# Mutating a minibinder against TdcF

The target is the putative reactive intermediate deaminase TdcF from an unclassified Candidatus Blochmannia.

Target sequence: MIKIINIIKNVKTTGPYSPAIDTGFLIFISGQIGSISHNNNIDDSIQHQTKQSLKKIKNILKTTNLGISNIVKTTLFITDMNDLNIINEIYESFFNTHNASFPARSCIEVSRLPQNAKIEIDAIAIRT

Starting binder sequence: RYTPAEAVLDLAEELRDDGVPEADLRAEVRDRMPGVARLDPNDPGYPVQADRLLDGAVRRAAR

Predicted complex (target, then binder):
């Protein structure tokens, strides 16, 4: 049975998509960007945005009683490949924090992301 | 640059957000911090460095 995971308090959609789709076995998580814009008090660094994207994915998984260790694939969309080293450090630390193996991963540089984000991360998880 | 202090703070905040009680937080962070922050626990300086990093991170996470 296919379930739609939408309407999560801290993850609102800004367009015609679901935050995630839970199919029972596979969970597809829409791309997550960091929180943007609160009266110019935003830490818009790549470090902050990477942490925020990963945190949003974690929070979505919690609504399905899953964790970071259930992730089997991620895709990173970044606007500057020179940021990859610092992204990798934060990414590695995050998965290690959750005792999770590293998923399969693609990383691609793109011209622009929504809201001028520096990074967007999507994920696929499995329910075991 | 992503520093050990930042990594240990992030670890403490993630564990707190996952529901680890404040009374258990220091021990849980200490257990995971070498791998997460890429520190060598066999380094002679590690005990002092670890205590310093723990004190900073746990204090901030307890706010």
């Amino acid at each position: 049975m296919i379930k739609i995971i939408n309407i999560i308090k801290n993850v609102k959609t800004t367009g015609p998509y679901s935050p995630a789709i839970d199919t029972g076995f596979l969970i597809f998580i829409s791309g997550q960007i960091g929180s943007i814009s609160h009266n110019n008090n935003i830490d818009d660094s790549i470090q902050h945005q990477t942490k925020q994207s990963l945190k949003k994915i974690k929070n979505i998984l919690k609504t399905t009683n899953l964790g970071i260790s259930n992730i089997v694939k991620t895709t990173l969309f970044i606007t500057d490949m020179n940021d990859l080293n610092i992204i990798n450090e934060i990414y590695e630390s995050f998965f290690n924090t959750h005792n999770a193996s590293f998923p399969a991963r693609s990383c691609i540089e793109v011209s622009r992301l929504p809201q001028n984000a520096k990074i967007e991360i999507d994920a696929i998880a499995i329910r075991t | 640059r992503y520093t050990p202090a930042e990594a240990v703070l992030d670890l403490a905040e993630e564990l707190r957000d996952d529901g680890v009680p404040e009374a258990d937080l220091r021990a849980e962070v200490r257990d995971r911090m070498p791998g997460v922050a890429r520190l060598d626990p066999n380094d002679p300086g590690y005990p002092v460095q670890a205590d310093r990093l723990l004190d900073g991170a746990v204090r901030r996470a307890a706010r």

All structures and binding effects described here are computed, not measured.

## 1. Tyr2→Phe

The first candidate removes the hydroxyl from binder Tyr2, a loop residue that rests against the target's Ile86, Glu89, Ile90 and Ser93 and makes a backbone hydrogen bond to Glu89. Computed binding goes down sharply, and the model finds no convincing placement for the binder. Phenylalanine keeps both ring and backbone, so the original contacts do not explain the loss.

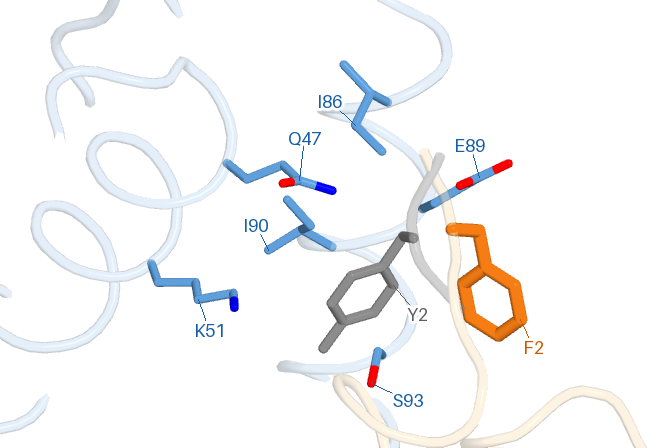
Tyr2→Phe laid onto the parent's pose, with the old side chain gray, the new one orange, and target residues including Ile86, Glu89, Ile90 and Ser93 blue. In every panel, a dashed line is a polar contact in that particular model; the discussion ignores those that don't recur across predictions.

## 2. Gly35→Ala

Gly35, in the binder's second helix, only grazes the target's Asn96. Adding a methyl group is predicted to boost binding. Ala35 packs against Asn96 and hydrogen-bonds to it through its own backbone. Alanine probably fills a small gap while steadying the helix, and this candidate becomes the parent sequence.

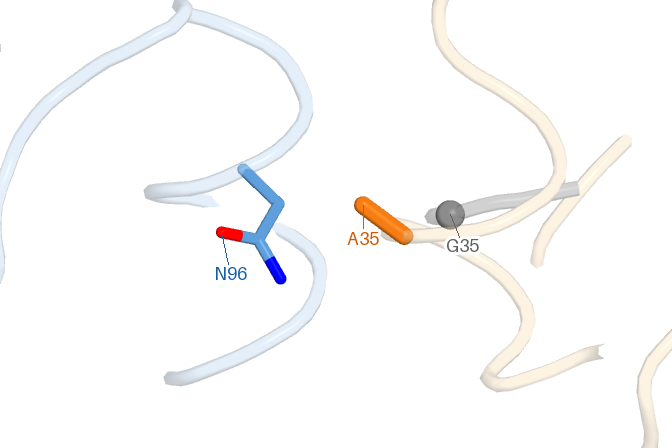
Gly35→Ala beside target Asn96.

## 3. Asp18→Val

Asp18, in the binder's first helix, forms a salt bridge with the target's Lys58. Valine here is computed to be highly unfavorable, and no reliable complex emerges. A hydrocarbon side chain likely leaves the lysine's charge without a partner.

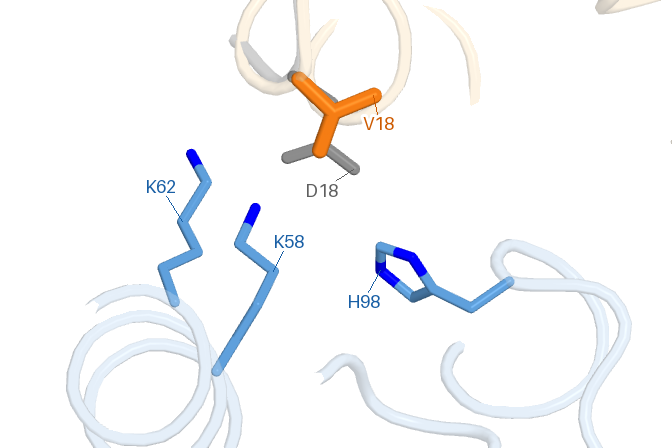
Asp18→Val laid onto the parent's pose, near target Lys58, Lys62 and His98.

## 4. Asp18→Ala

The same aspartate, paired with target Lys58, now becomes a small, helix-friendly alanine. Computed binding again goes far down, with the binder's position uncertain. Alanine is unlikely to crowd anything, which points to the missing carboxylate as the cause.

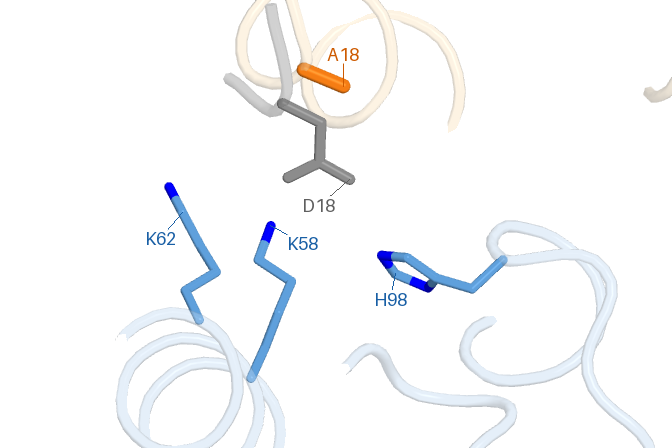
Asp18→Ala near target Lys58, Lys62 and His98.

## 5. Asp10→Glu/Val36→Gln

Asp10, in the first helix, lies against the target's Lys51 and forms a salt bridge with it. Val36, in the second, packs against target Asn96 and Thr97 and makes a backbone hydrogen bond to Ser93. Together the mutations are predicted to diminish binding greatly, leaving no dependable pose. The longer acid may misplace its charge, or glutamine may suit valine's site poorly, but their effects cannot be separated.

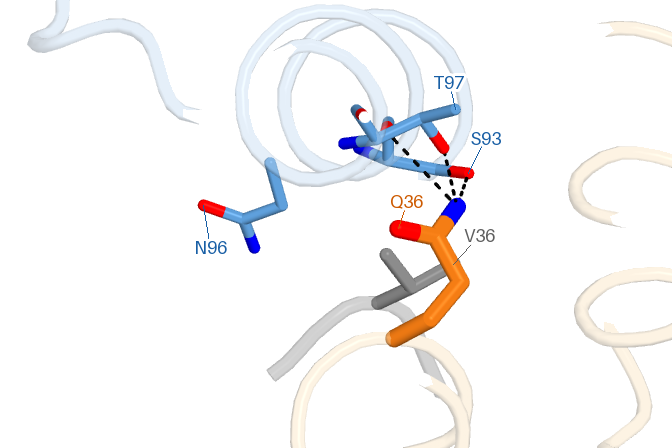
Val36→Gln near target Ser93, Asn96 and Thr97.

## 6. Glu14→Asp/Ala35→Asp

Glu14, in the first helix, forms salt bridges with the target's Lys55 and Lys58, leans on Thr97 and hydrogen-bonds to His98. Binder Ala35 sits against target Asn96. The pair of aspartates is computed to be strongly unfavorable, and the model cannot place the binder with confidence. One mutation shortens a well-connected side chain and the other puts charge at a packing site, so either could be responsible.

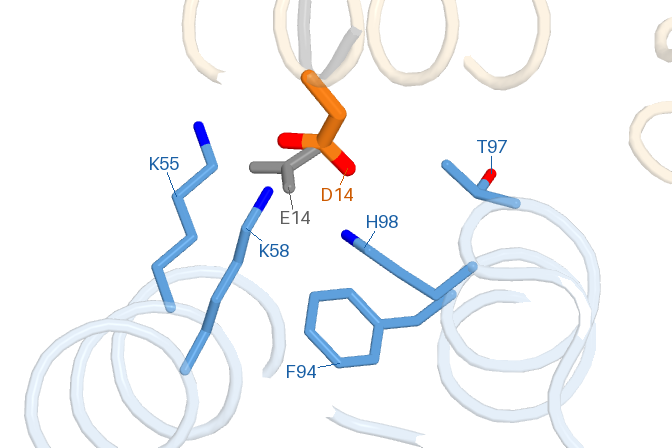
Glu14→Asp near target Lys55, Lys58, Phe94, Thr97 and His98.

## 7. Asp18→Trp

A large aromatic ring replaces the binder aspartate that pairs with target Lys58. Computed binding goes down steeply, again without a trustworthy pose. Small, branched and bulky replacements have now fared alike, suggesting that the position needs negative charge whatever the size.

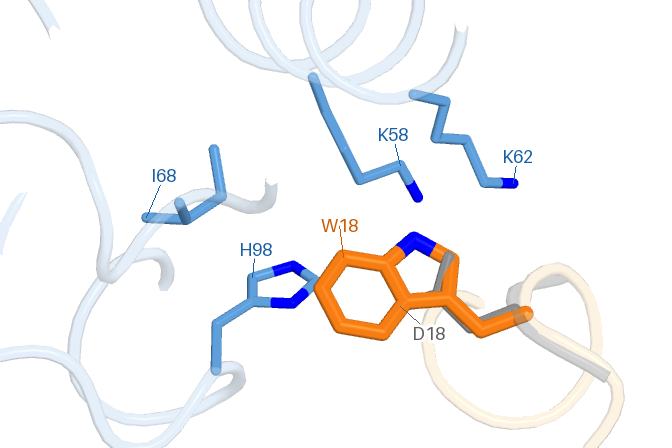
Asp18→Trp laid onto the parent's pose, near target Lys58, Lys62, Ile68 and His98.

## 8. Glu14→Asp

This candidate only shortens binder Glu14, the residue touching target Lys55, Lys58, Thr97 and His98. The mutation is predicted to diminish binding. Asp14 still packs against Thr97 but reaches neither the lysines nor His98, so it seems to keep the charge without making use of it. The drop is milder than in candidate 6, implying that Ala35→Asp added to the damage there.

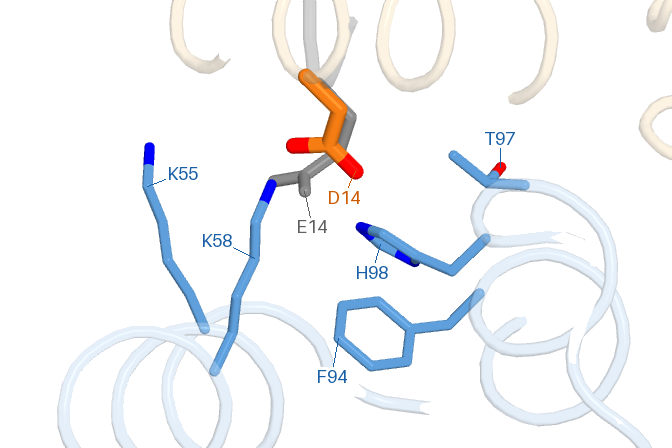
Glu14→Asp with target Lys55, Lys58, Phe94, Thr97 and His98.

## 9. Arg32→Leu

Arg32, in the second helix, hydrogen-bonds to the backbone of the target's Thr97, near the end of a target helix. With leucine, computed binding goes down heavily and no credible complex remains. Helix ends expose carbonyl oxygens that suit a long, positively charged hydrogen-bond donor, a role leucine cannot fill.

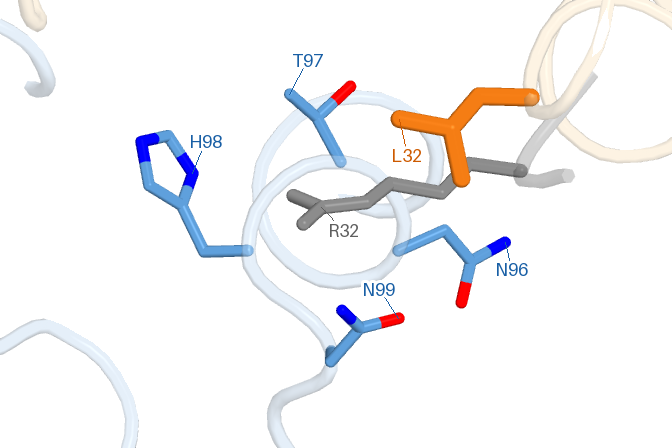
Arg32→Leu near target Asn96, Thr97, His98 and Asn99.

## 10. Glu14→Thr

A short, neutral threonine replaces binder Glu14, the partner of target Lys55, Lys58, Thr97 and His98. Computed binding is essentially unchanged, and the parent sequence is retained. Thr14 makes no salt bridges but packs against Thr97 and His98. The lysine pairings therefore look dispensable here. Contact with His98, which threonine keeps and aspartate loses, may matter more.

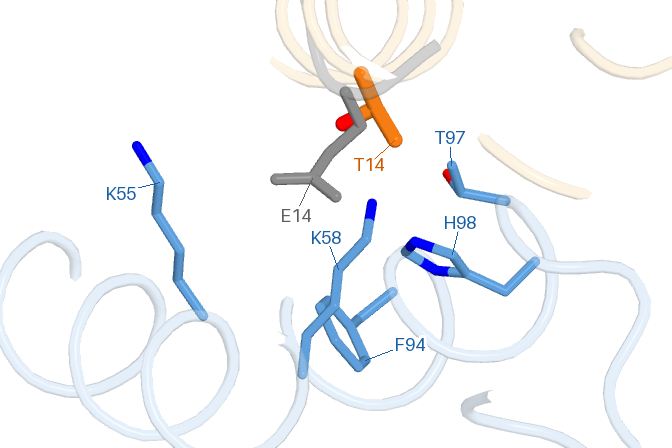
Glu14→Thr near target Lys55, Lys58, Phe94, Thr97 and His98.

## 11. Tyr2→Val/Ala35→Tyr

In the parent sequence, Tyr2 packs against the target's Glu89 and Ile90, with a backbone hydrogen bond to Glu89, while Ala35 nestles against target Asn96. Shrinking the first and enlarging the second is computed to be very unfavorable, and the pose becomes uncertain. Lost packing at position 2 and crowding at 35 are both plausible, but neither is isolated.

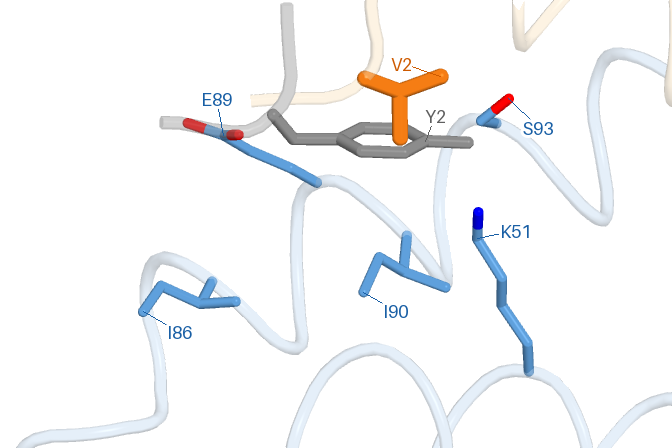
Tyr2→Val near target Lys51, Ile86, Glu89, Ile90 and Ser93.

## 12. Pro4→Lys/Leu11→Ala

Both positions lie in the binder's first helix, where Pro4 has no lasting contact with the target and Leu11 packs against target Thr97. Computed binding goes up, and both mutations enter the parent sequence.

Lys4 stays clear of the target, while Ala11 still touches Thr97. Binder Leu15 now meets Thr97 too, and the backbone of binder Asp17 hydrogen-bonds to target Lys62. Binder Glu14 trades its Thr97 contact and His98 hydrogen bond for packing against His98, and Ala35 loses its hydrogen bond to target Asn96. A smaller residue at 11 may let the helix settle differently, though neither mutation can be credited alone.

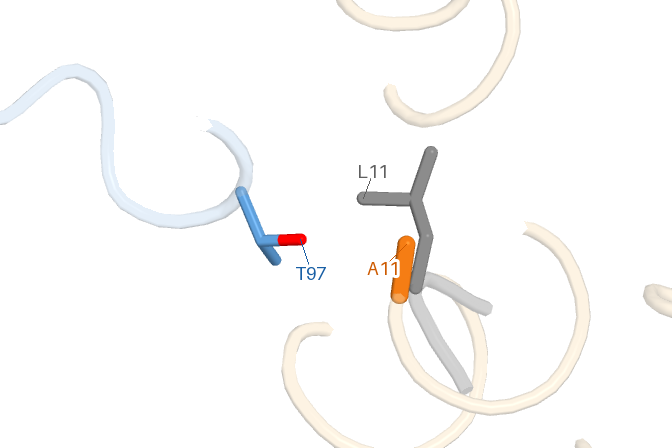
Leu11→Ala beside target Thr97.

## 13. Leu15→Ala

Leu15, one helical turn beyond binder Ala11, now packs against the target's Thr97. Trimming it is predicted to diminish binding severely. Ala15 makes no lasting contact, and binder Ala11 also leaves Thr97. Binder Asp18 loses a hydrogen bond to target His98, and Val36 leaves target Asn96, although Glu14 regains its earlier contacts with Thr97 and His98. Leucine's bulk appears to hold this whole region in position.

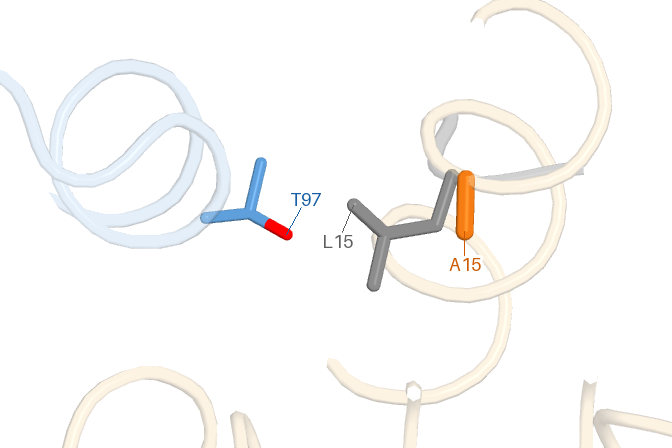
Leu15→Ala beside target Thr97.

## 14. Leu15→Ser

Here a small polar serine replaces the binder leucine resting on target Thr97. The mutation is computed to be highly unfavorable, with no well-defined pose. Like alanine, serine probably offers too little nonpolar surface to cover the threonine.

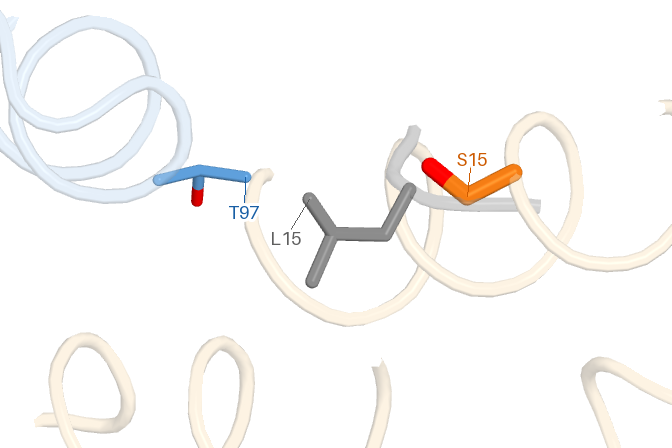
Leu15→Ser laid onto the parent's pose, beside target Thr97.

## 15. Ala7→His

Ala7, in the first helix, just brushes the target's Ser93. With histidine, computed binding goes down. Yet His7 packs against target Glu89 and Ser93 and hydrogen-bonds to Ser93, while binder Tyr2 and Glu14 gain hydrogen bonds to target Lys51 and His98, respectively. Binder Val36 loses touch with target Thr97. These contacts do not readily explain the decline, a reminder that added contacts need not improve a prediction.

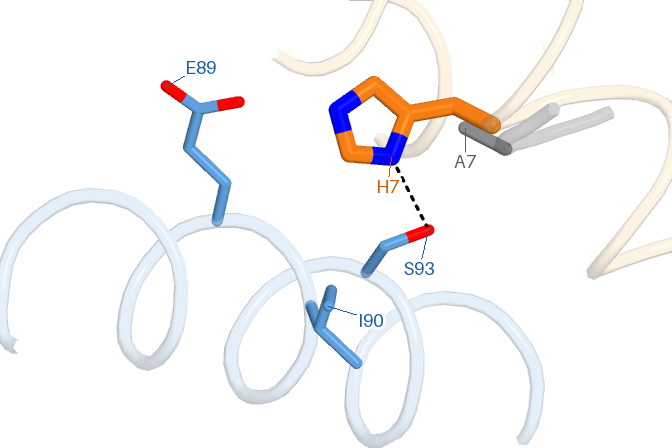
Ala7→His near target Glu89, Ile90 and Ser93.

## 16. Arg32→Glu

Binder Arg32 now packs against target Thr97 as well as hydrogen-bonding to its backbone. Reversing the charge is predicted to diminish binding drastically, and the model settles on no reliable arrangement. Glutamate cannot donate that hydrogen bond and is probably repelled by the carbonyls at the helix end.

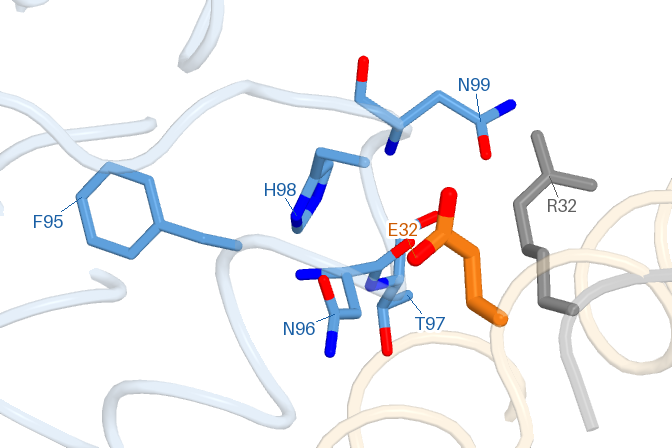
Arg32→Glu laid onto the parent's pose, near target Phe95, Asn96, Thr97, His98 and Asn99.

## 17. Arg32→Gln

Glutamine, a shorter and neutral donor, takes over from the binder arginine that packs against target Thr97 and bonds to its backbone. Computed binding goes down by a wide margin. Gln32 keeps the packing but not the hydrogen bond. Taken with leucine and glutamate, this suggests that the site needs arginine's reach, its charge or both.

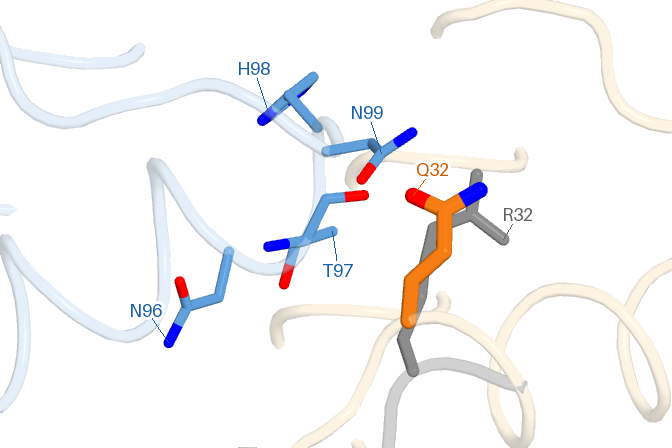
Arg32→Gln near target Asn96, Thr97, His98 and Asn99.

## 18. Met33→Ile

Met33, in the binder's second helix, has no persistent contact with the target. Isoleucine is computed to be favorable, and the mutation is kept. Ile33 also stays off the target, and the only contact change is that binder Val36 leaves target Thr97. This does not explain the gain, which might come from packing within the binder.

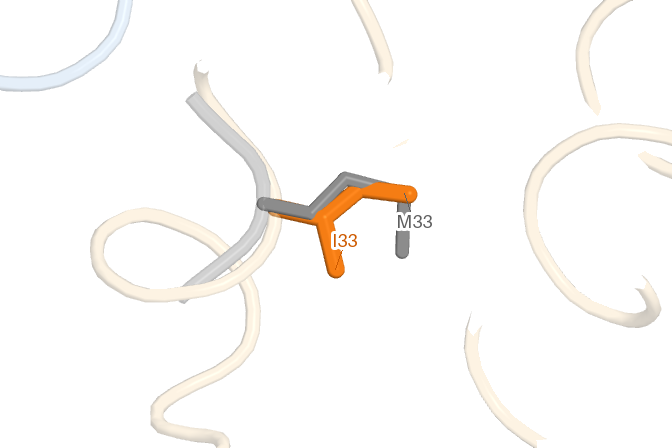
Met33→Ile, with no target residue close enough to be drawn.

## What the predictions favor

The best design is candidate 18, which carries Pro4→Lys/Leu11→Ala/Met33→Ile/Gly35→Ala. It is predicted to bind far better than the starting sequence, with a confidently modelled interface.

Final binder sequence: RYTKAEAVLDAAEELRDDGVPEADLRAEVRDRIPAVARLDPNDPGYPVQADRLLDGAVRRAAR

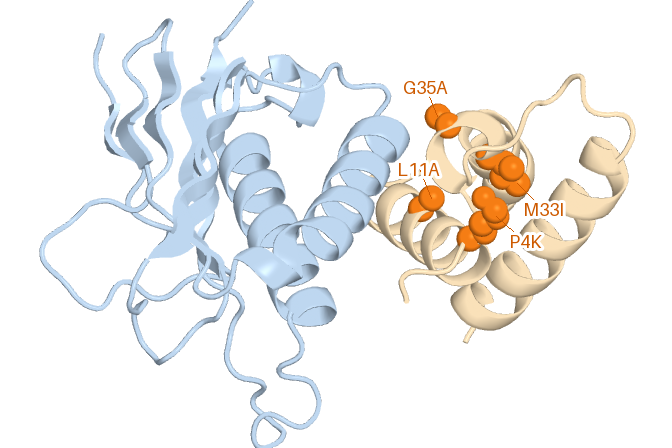
The final complex, with the target pale blue, the binder pale orange and side chains that differ from the start as orange spheres.

Along the target's lysine-rich helix, the predictions favor acidic binder residues. Asp18 is the clearest case, pairing with target Lys58 and Lys62 and hydrogen-bonding to His98, and every nonpolar replacement tried fares far worse. Binder Glu6 and Asp10 pair with target Lys51, and the backbone of Asp17 bonds to Lys62. Binder Glu14 forms salt bridges with target Lys55 and Lys58 and packs against Lys55, Phe94 and His98. Threonine is tolerated at that position in an earlier parent, but aspartate is disfavored.

Around the target's Asn96 and Thr97, the predictions favor nonpolar side chains of well-matched size. Binder Ala11 and the bulkier Leu15 cover Thr97, while Ala35 and Val36 lie against Asn96. Arg32 supplies the hydrogen bond to the Thr97 backbone, and nearby binder Arg38 pairs with target Glu92. Binder Tyr2 covers the target's Ile86, Glu89 and Ile90, and away from the interface isoleucine is preferred to methionine at binder position 33.

The predictions argue against removing the binder's charge at 18, shrinking Leu15, replacing Arg32, dropping the hydroxyl of Tyr2 or putting histidine at 7.